Shaping a nanobody against a RelE/ParE family toxin

The surface covered by this nanobody was mostly helical, with a strand and loops at its edges, and it mixed hydrophobic side chains with polar and charged ones. It belonged to a RelE/ParE family toxin from a type II toxin-antitoxin system of Gammaproteobacteria.

Target sequence: MSKLVLVFVNGADDEFKKDLSRQAQEKFATDLAMMMDGLKPLSDSKPMSGLGKGVLELKKNGRPAYRCVYVIRNGTIYVLHAFSKTSNGTSKANETTIKSRYKSIP

Starting nanobody: EVQLLESGGGEVQPGGSLRLSCAASGFTSSSGHNHWYRQAPGKQREWVSTIYLDSSKKYAESVKGRFTISRDNAKNTLYLQMSSLRAEDTAVYYCARIVFYDGIRTVWGQGTLVTVKP

Modelled complex:
Amino acid sequence: MSKLVLVFVNGADDEFKKDLSRQAQEKFATDLAMMMDGLKPLSDSKPMSGLGKGVLELKKNGRPAYRCVYVIRNGTIYVLHAFSKTSNGTSKANETTIKSRYKSIP
Amino acid sequence: EVQLLESGGGEVQPGGSLRLSCAASGFTSSSGHNHWYRQAPGKQREWVSTIYLDSSKKYAESVKGRFTISRDNAKNTLYLQMSSLRAEDTAVYYCARIVFYDGIRTVWGQGTLVTVKP
Repeated sequence: MSKLVLVFVNGADDEFKKDLSRQAQEKFATDLAMMMDGLKPLSDSKPMSGLGKGVLELKKNGRPAYRCVYVIRNGTIYVLHAFSKTSNGTSKANETTIKSRYKSIP
Repeated sequence: EVQLLESGGGEVQPGGSLRLSCAASGFTSSSGHNHWYRQAPGKQREWVSTIYLDSSKKYAESVKGRFTISRDNAKNTLYLQMSSLRAEDTAVYYCARIVFYDGIRTVWGQGTLVTVKP
């Protein structure tokens, strides 16, 4: 069965704990746990072009909106970045972080 | 130690109703999102319904309008009210909860059998 291991890359675990609301933490943790058990996430999962092959985002709409960015490689879910989204969309800082952490995974 | 215990399963005629309960014990942090899954014999486990921390709810398309998820936080109990039951609803029903503070993982109950007999 397709059980997956979960890894937070560099500072992504601190971001998950400190930069997400309680509701966003629980929504994305549910999605991650489902994927670890070989099930589909409940949140919409959208590809992110130009940030690395196979990079996807989980979305929580609202004010603020939240994102959890991940990639699955070799049986592992790598969480690359968790953050709140401004009304102006994904910032260059967020994209730089995602690209950098993507390049650091084995 | 954290535990989930489902109850309320049984046999019912098509069109009938059942109410499932899931009692939780041993959880030391705030309860998170709560879920119902089901597994028919020889099939993969499938998602049925979720109630989120903010009390918003989601349902699988196959049960929308027939099943209602709810919870009683004071009793640490999750419910699934099932109505208009069909033969394809026959399955073992599992409750599940996500825990965070020792890594992200799912805690599963042992399941309760629902049989919809013709």

All structures and outcomes were computed, and nothing was measured in a laboratory. Numbering runs sequentially along each chain, without an antibody scheme, and residues belong to the binder unless assigned to the target. Each trial mutated the incumbent, the best design so far, and was compared with it.

Trial 1 combined H35W in CDR1 with T50V in CDR2. H35 had rested on target T30, and T50 on target L42. As a result of these mutations, predicted affinity decreased. W35 still met target T30, but V50 only grazed target L42, and H33 and I104 lost some packing. The larger ring may have disturbed the surrounding fit.

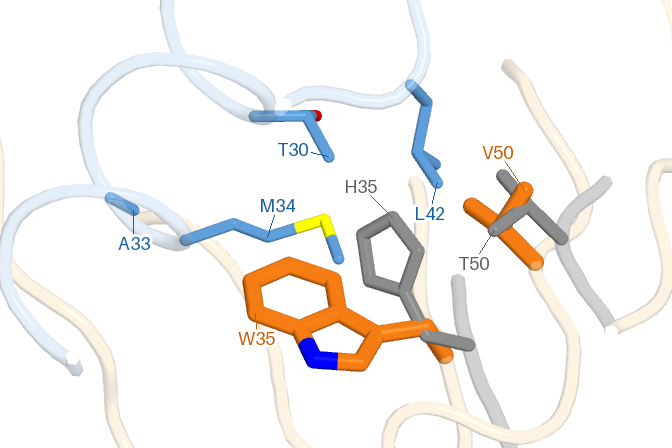
H35W and T50V near target T30 and L42, with old side chains gray, new ones orange and target residues blue. Throughout, dashed lines are the polar contacts of just the one model drawn; only those that persist from model to model count as bonds in the text.

Trial 2 made S30P, G32Y, L53R and I104V. The first three sites bordered target R22 or E26, while I104 in CDR3 lay in a hydrophobic patch formed by target L6, F8, F16, A29 and A33. In the prediction, the variant looked like a far worse binder than the incumbent. It could not be placed reliably on the target, so no contacts explained the loss.

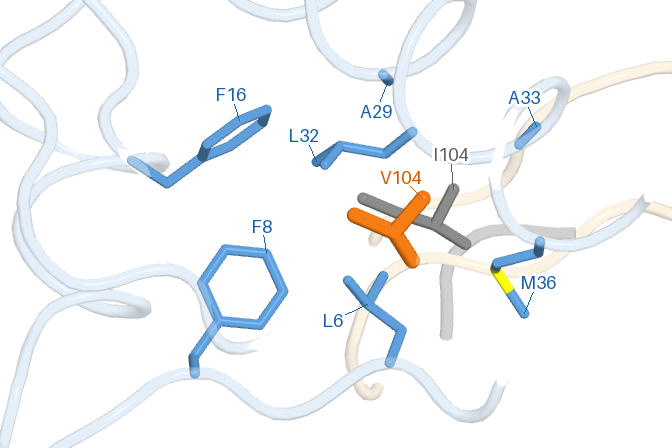
I104V among target L6, F8, F16, A29 and A33.

Trial 3 paired I104T with T106R. I104 had occupied the hydrophobic patch, and T106 had hydrogen-bonded to target D37. The predicted effect was weaker binding. R106 formed a salt bridge with target D37, but T104 reached only target L6. The new charge pair probably could not repay the lost hydrophobic packing.

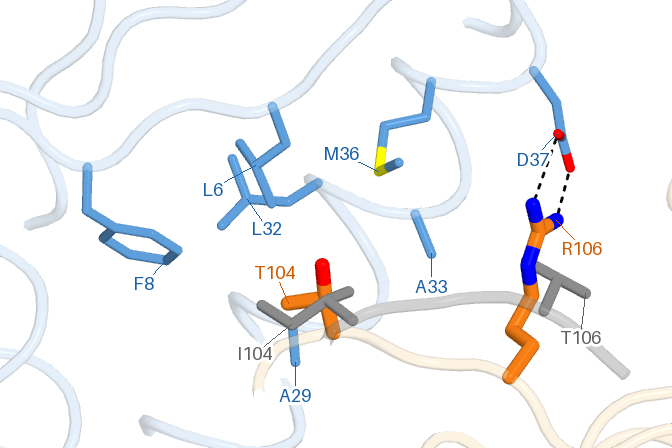
I104T and T106R with target L6, A33 and D37.

Trial 4 made L53I, I98V, F100G and I104L. L53 had touched target R22 and E26; I98, target A29, T30 and A33; F100, target E26 and A29; and I104, the patch. The set amounted to a large downgrade to predicted binding. No dependable complex emerged, perhaps because so much of the CDR3 packing surface changed at once.

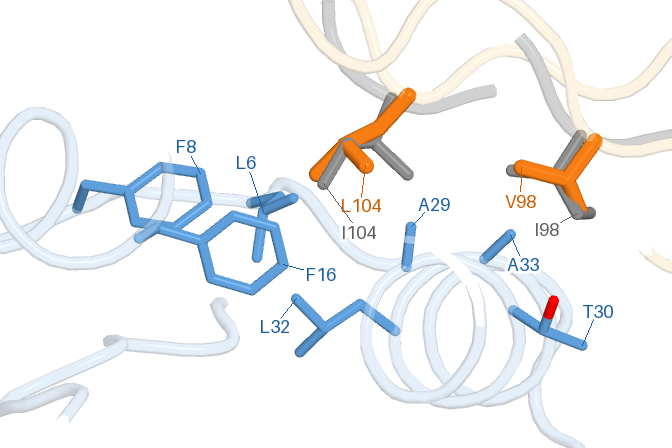
I104L and I98V with target F8, A29, T30 and A33.

Trial 5 introduced H35F and I104M, changing residues that lay against target T30 and the patch, respectively. As a result, computed affinity fell sharply, and the binder's placement became uncertain. Both replacements were hydrophobic, which suggested that oily character alone was insufficient at one or both sites.

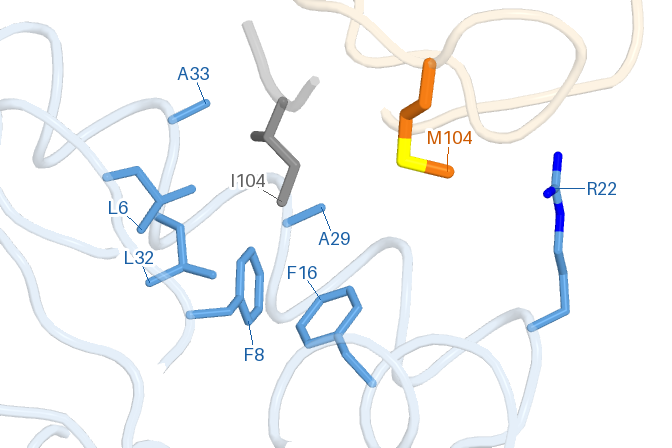
I104M, overlaid on the earlier design's pose, near target L6, F8 and F16.

Trial 6 made G32N, T50I, I98W and F100Y. G32 had skimmed target E26, T50 had met target L42, and I98 and F100 had covered the helix. The variant looked like a worse binder than the incumbent in the model. W98 packed against target E26 and A29, I50 met target T30, and Y100 moved to target K17, while H33 lost backbone-mediated bonds. Tryptophan's bulk may have forced this rearrangement.

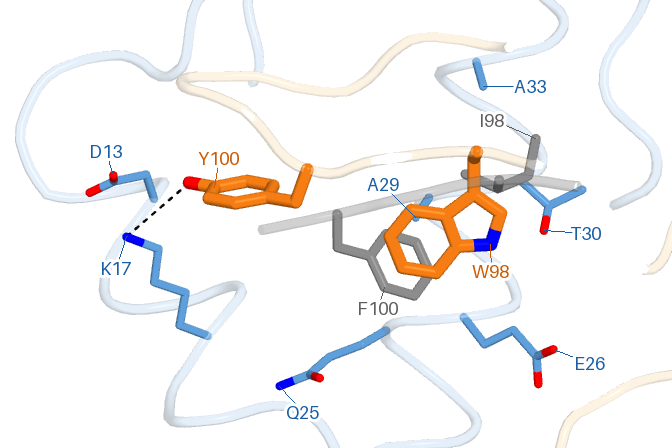
I98W and F100Y with target K17, E26 and A29.

Trial 7 made G32D, Y52F, L53Y and R105P. L53 had leaned on target R22 and E26, G32 and Y52 had made only glancing contact, and R105 had no lasting partner. The expected effect was much weaker binding. No trustworthy pose was available to explain it, although proline could have distorted the backbone beside I104.

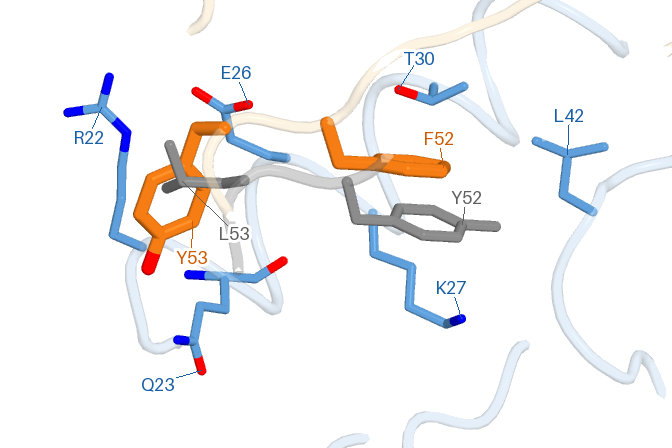
L53Y and Y52F near target R22, E26, K27 and L42.

Trial 8 joined G32N, at the fringe of target E26, to I104E, in the hydrophobic patch. This was a large downgrade to modelled binding, and the complex was left ill-defined. Burying a carboxylate among nonpolar side chains is costly, making I104E the likelier cause.

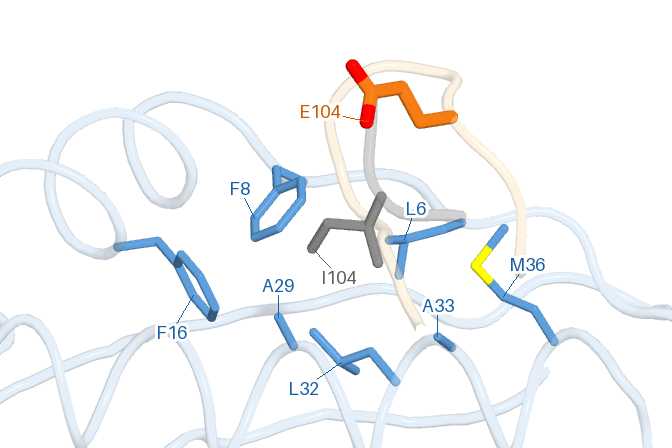
I104E, overlaid on the earlier design's pose, near target L6, F8 and F16.

Trial 9 made H33D and K58Q. H33 in CDR1 had packed against and hydrogen-bonded to target E26 and K27, while K58 in CDR2 had bonded to the backbone of target L42. As a result of the pair, predicted affinity increased, and the variant became the incumbent. D33 kept a backbone hydrogen bond to target E26 despite their like charges, and Q58 made no persistent contact. Elsewhere, H35 gained a hydrogen bond to target T30, and framework W108 engaged target M34 and D37. The benefit may therefore have been indirect, coming from better seating of the whole binding face.

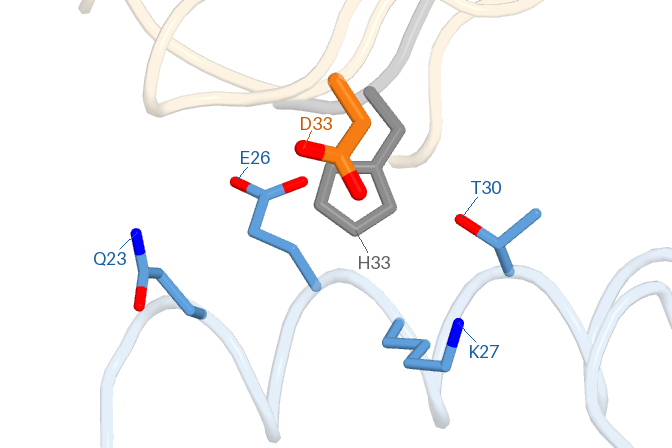
H33D beside target E26, K27 and T30.

Trial 10 added G32N, D33A, T50W and F100N to this incumbent. G32, D33 and F100 had surrounded target E26, and T50 had brushed target L42. The variant was predicted to be a far worse binder. W50 spread over target E26, K27, T30 and L42, but the other new residues held no steady contact, and H35 lost its hydrogen bond. One well-connected tryptophan apparently could not offset those losses.

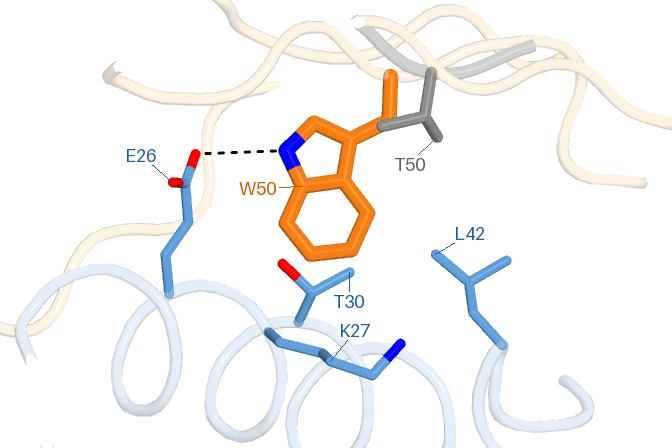
T50W with target E26, K27, T30 and L42.

Trial 11 made the reversion D33H together with T106S. The old residues had bonded to target E26 and D37, respectively. The expected effect was that binding weakened. S106 kept its bond, while H33 bonded to target T30 and H35 ceased to. This fitted the idea that histidine suited position 33 less well, though T106S could have contributed.

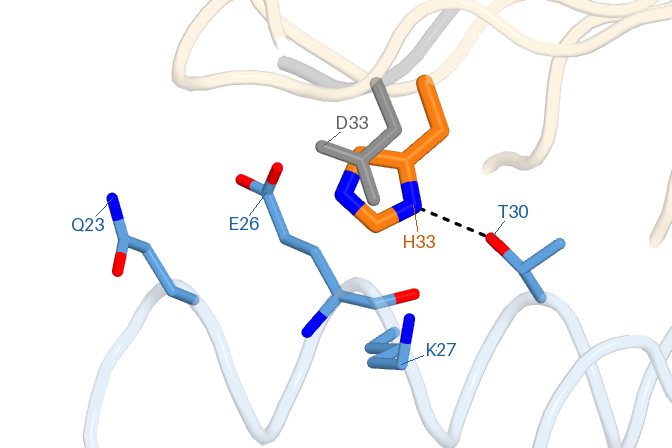
D33H beside target E26, K27 and T30.

Trial 12 made H35M and T106I, replacing hydrogen-bond partners of target T30 and D37. The pair was a downgrade to predicted binding. M35 scarcely reached the target, and I106 lay against target A33, M34 and D37. Nonpolar contact seemed a poor exchange for those bonds.

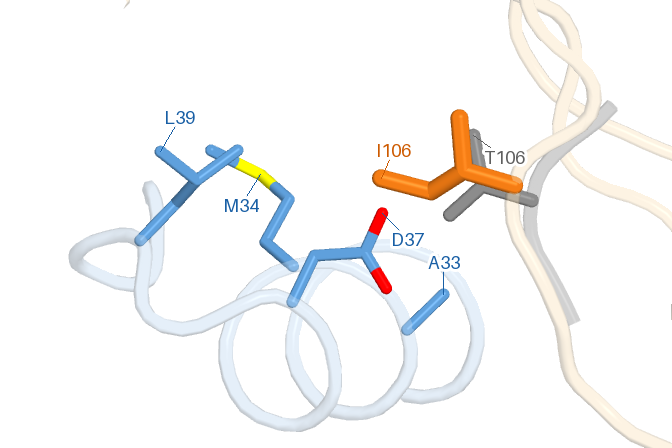
T106I near target A33, M34 and D37.

Trial 13 made S31D, L53I, I98V and F100Y. S31 had grazed target R22, L53 had touched target R22 and Q23, and I98 and F100 had lain along the helix. After these mutations, computed affinity held about level, and the incumbent stayed. D31 gained a backbone bond to target R22 and Y100 a bond to target E26, without evident net benefit. V98 preserved the isoleucine's contacts, suggesting that a smaller side chain sufficed.

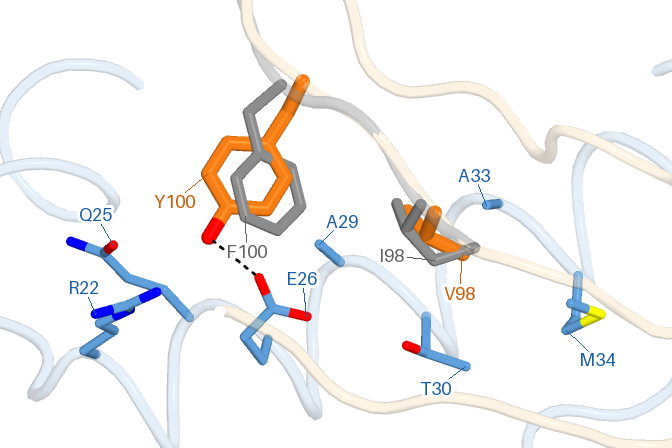
I98V and F100Y with target E26, A29, T30 and A33.

Trial 14 paired G32Y with D33N. G32 had barely reached target E26, to which D33 made its backbone bond. In the model, the variant looked like a worse binder than the incumbent. Y32 packed against target E26, and N33 bonded to that residue's backbone and to target T30, while H35 lost its bond. The rearranged hydrogen bonds may have cost more than the ring supplied.

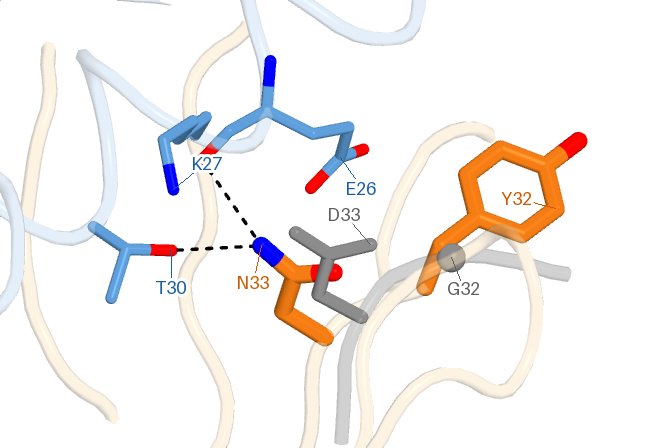
D33N and G32Y beside target E26, K27 and T30.

Trial 15 made L53Y, F100R, I104F and T106R. In that order, the old residues had met target R22 and Q23, target E26 and A29, the patch, and target D37. The expected effect was far weaker binding. The arginines formed salt bridges with target E26 and D37, but F104 missed target A33, and D33 and H35 lost their earlier hydrogen bonds. The larger side chains may have spoiled the fit despite the matched charges.

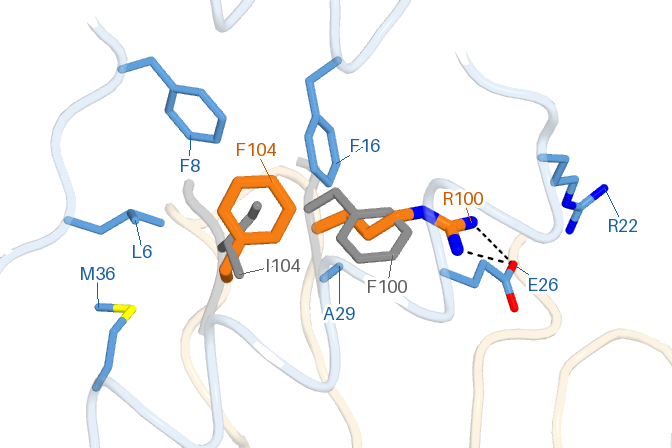
I104F and F100R with target L6, F8, F16 and E26.

Trial 16 combined H35M and I98F. Both old residues had touched target T30, and I98 also target A29 and A33. This counted as a large downgrade to computed binding, with no reliable placement of the binder. An aromatic ring may have been too bulky at position 98, although H35M had also appeared in an earlier loss.

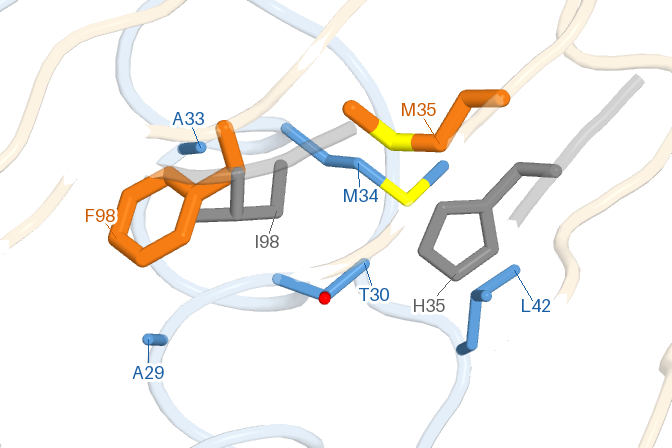
I98F and H35M near target A29, T30, A33 and M34.

Trial 17 made D33N and I98V, at sites contacting target E26 and target A29, T30 and A33, respectively. With these mutations, predicted affinity held roughly steady, and neither was adopted. N33 retained the backbone bond and V98 the packing, so a negative charge at position 33 appeared dispensable.

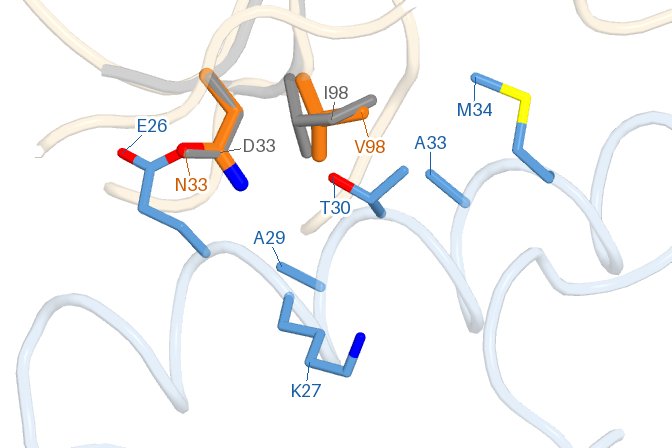
I98V and D33N with target E26, A29, T30 and A33.

Trial 18 made T50S, Y52F, I98T and F100H. T50 and Y52 had lightly touched target L42 and K27, respectively, while I98 and F100 had covered the helix. The modelled variant looked like neither a better nor a worse binder, and the incumbent remained. F52 met target L42, T98 bonded to target T30, and H100 bonded to target E26. These gains may have balanced the loss of H35's bond and of W108's packing against target M34.

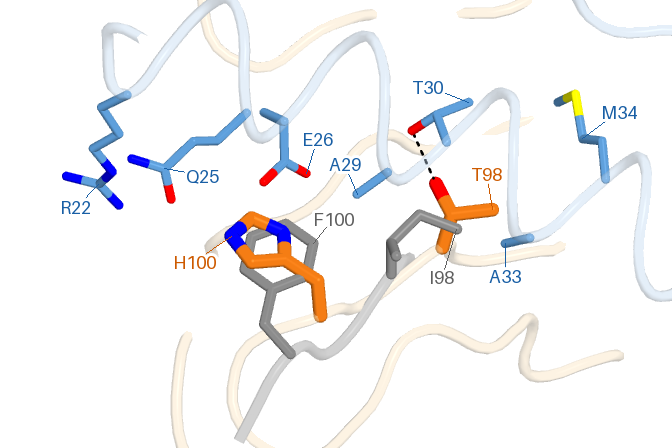
I98T and F100H with target E26, A29, T30 and A33.

Trial 19 made G32Y, D33S, I98V and F100N. G32 and D33 had adjoined target E26, I98 had covered target A29, T30 and A33, and F100 had rested on target E26 and A29. The predicted effect was stronger binding, and the variant became the incumbent. N100 withdrew from steady contact, and Y32 took over target E26 and A29. S33 kept the backbone bond to target E26 and replaced H35 as hydrogen-bond partner of target T30, while Y52 and L53 also engaged target E26. G32Y had appeared in losing variants that kept F100, and F100N in one without Y32, so the two may have worked as an exchange of rings. No variant isolated that pairing.

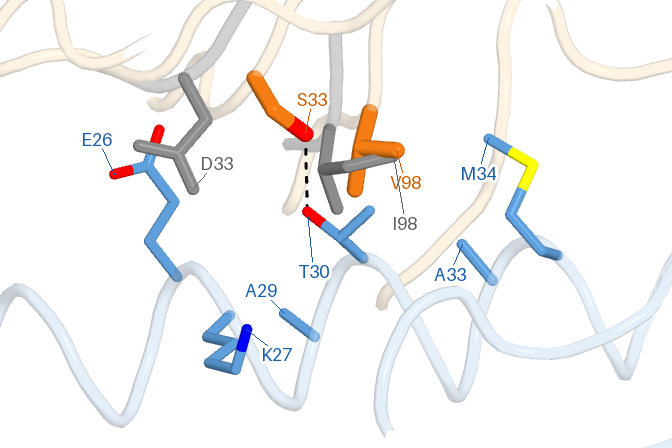
I98V and D33S with target E26, A29, T30 and A33.

This design was the best overall, and was predicted to bind far better than the start, with a confidently modelled interface. It differed from the start by G32Y, H33S, K58Q, I98V and F100N.

Final nanobody: EVQLLESGGGEVQPGGSLRLSCAASGFTSSSYSNHWYRQAPGKQREWVSTIYLDSSKQYAESVKGRFTISRDNAKNTLYLQMSSLRAEDTAVYYCARVVNYDGIRTVWGQGTLVTVKP

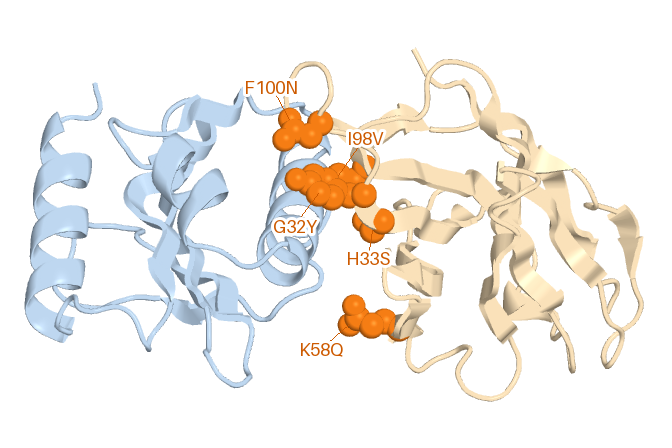
The final complex, with the target pale blue, the binder pale orange and side chains that differ from the start as orange spheres.

For this target, the predictions favored isoleucine at binder position 104, against target L6, F8, F16, A29 and A33. Every variant replacing it fared worse, though each carried other mutations. Along the helix, they favored a compact branched residue at 98, a small polar residue at 33 with a backbone bond to target E26, and histidine at 35 against target T30. They also favored a ring over target E26 and A29, supplied from position 32 in the best design, with Y52 and L53 alongside. Framework Y37, W47 and W108 covered target M34, L39 and L42 between them, and W108 bonded to target D37.

The predictions argued for keeping T106, and against variants with large aromatics at 98, hydrophobic substitutes at 35 or polar residues at 104. Added salt bridges did not rescue variants that altered the hydrophobic anchor, so close fit appeared to matter more here than matching charges.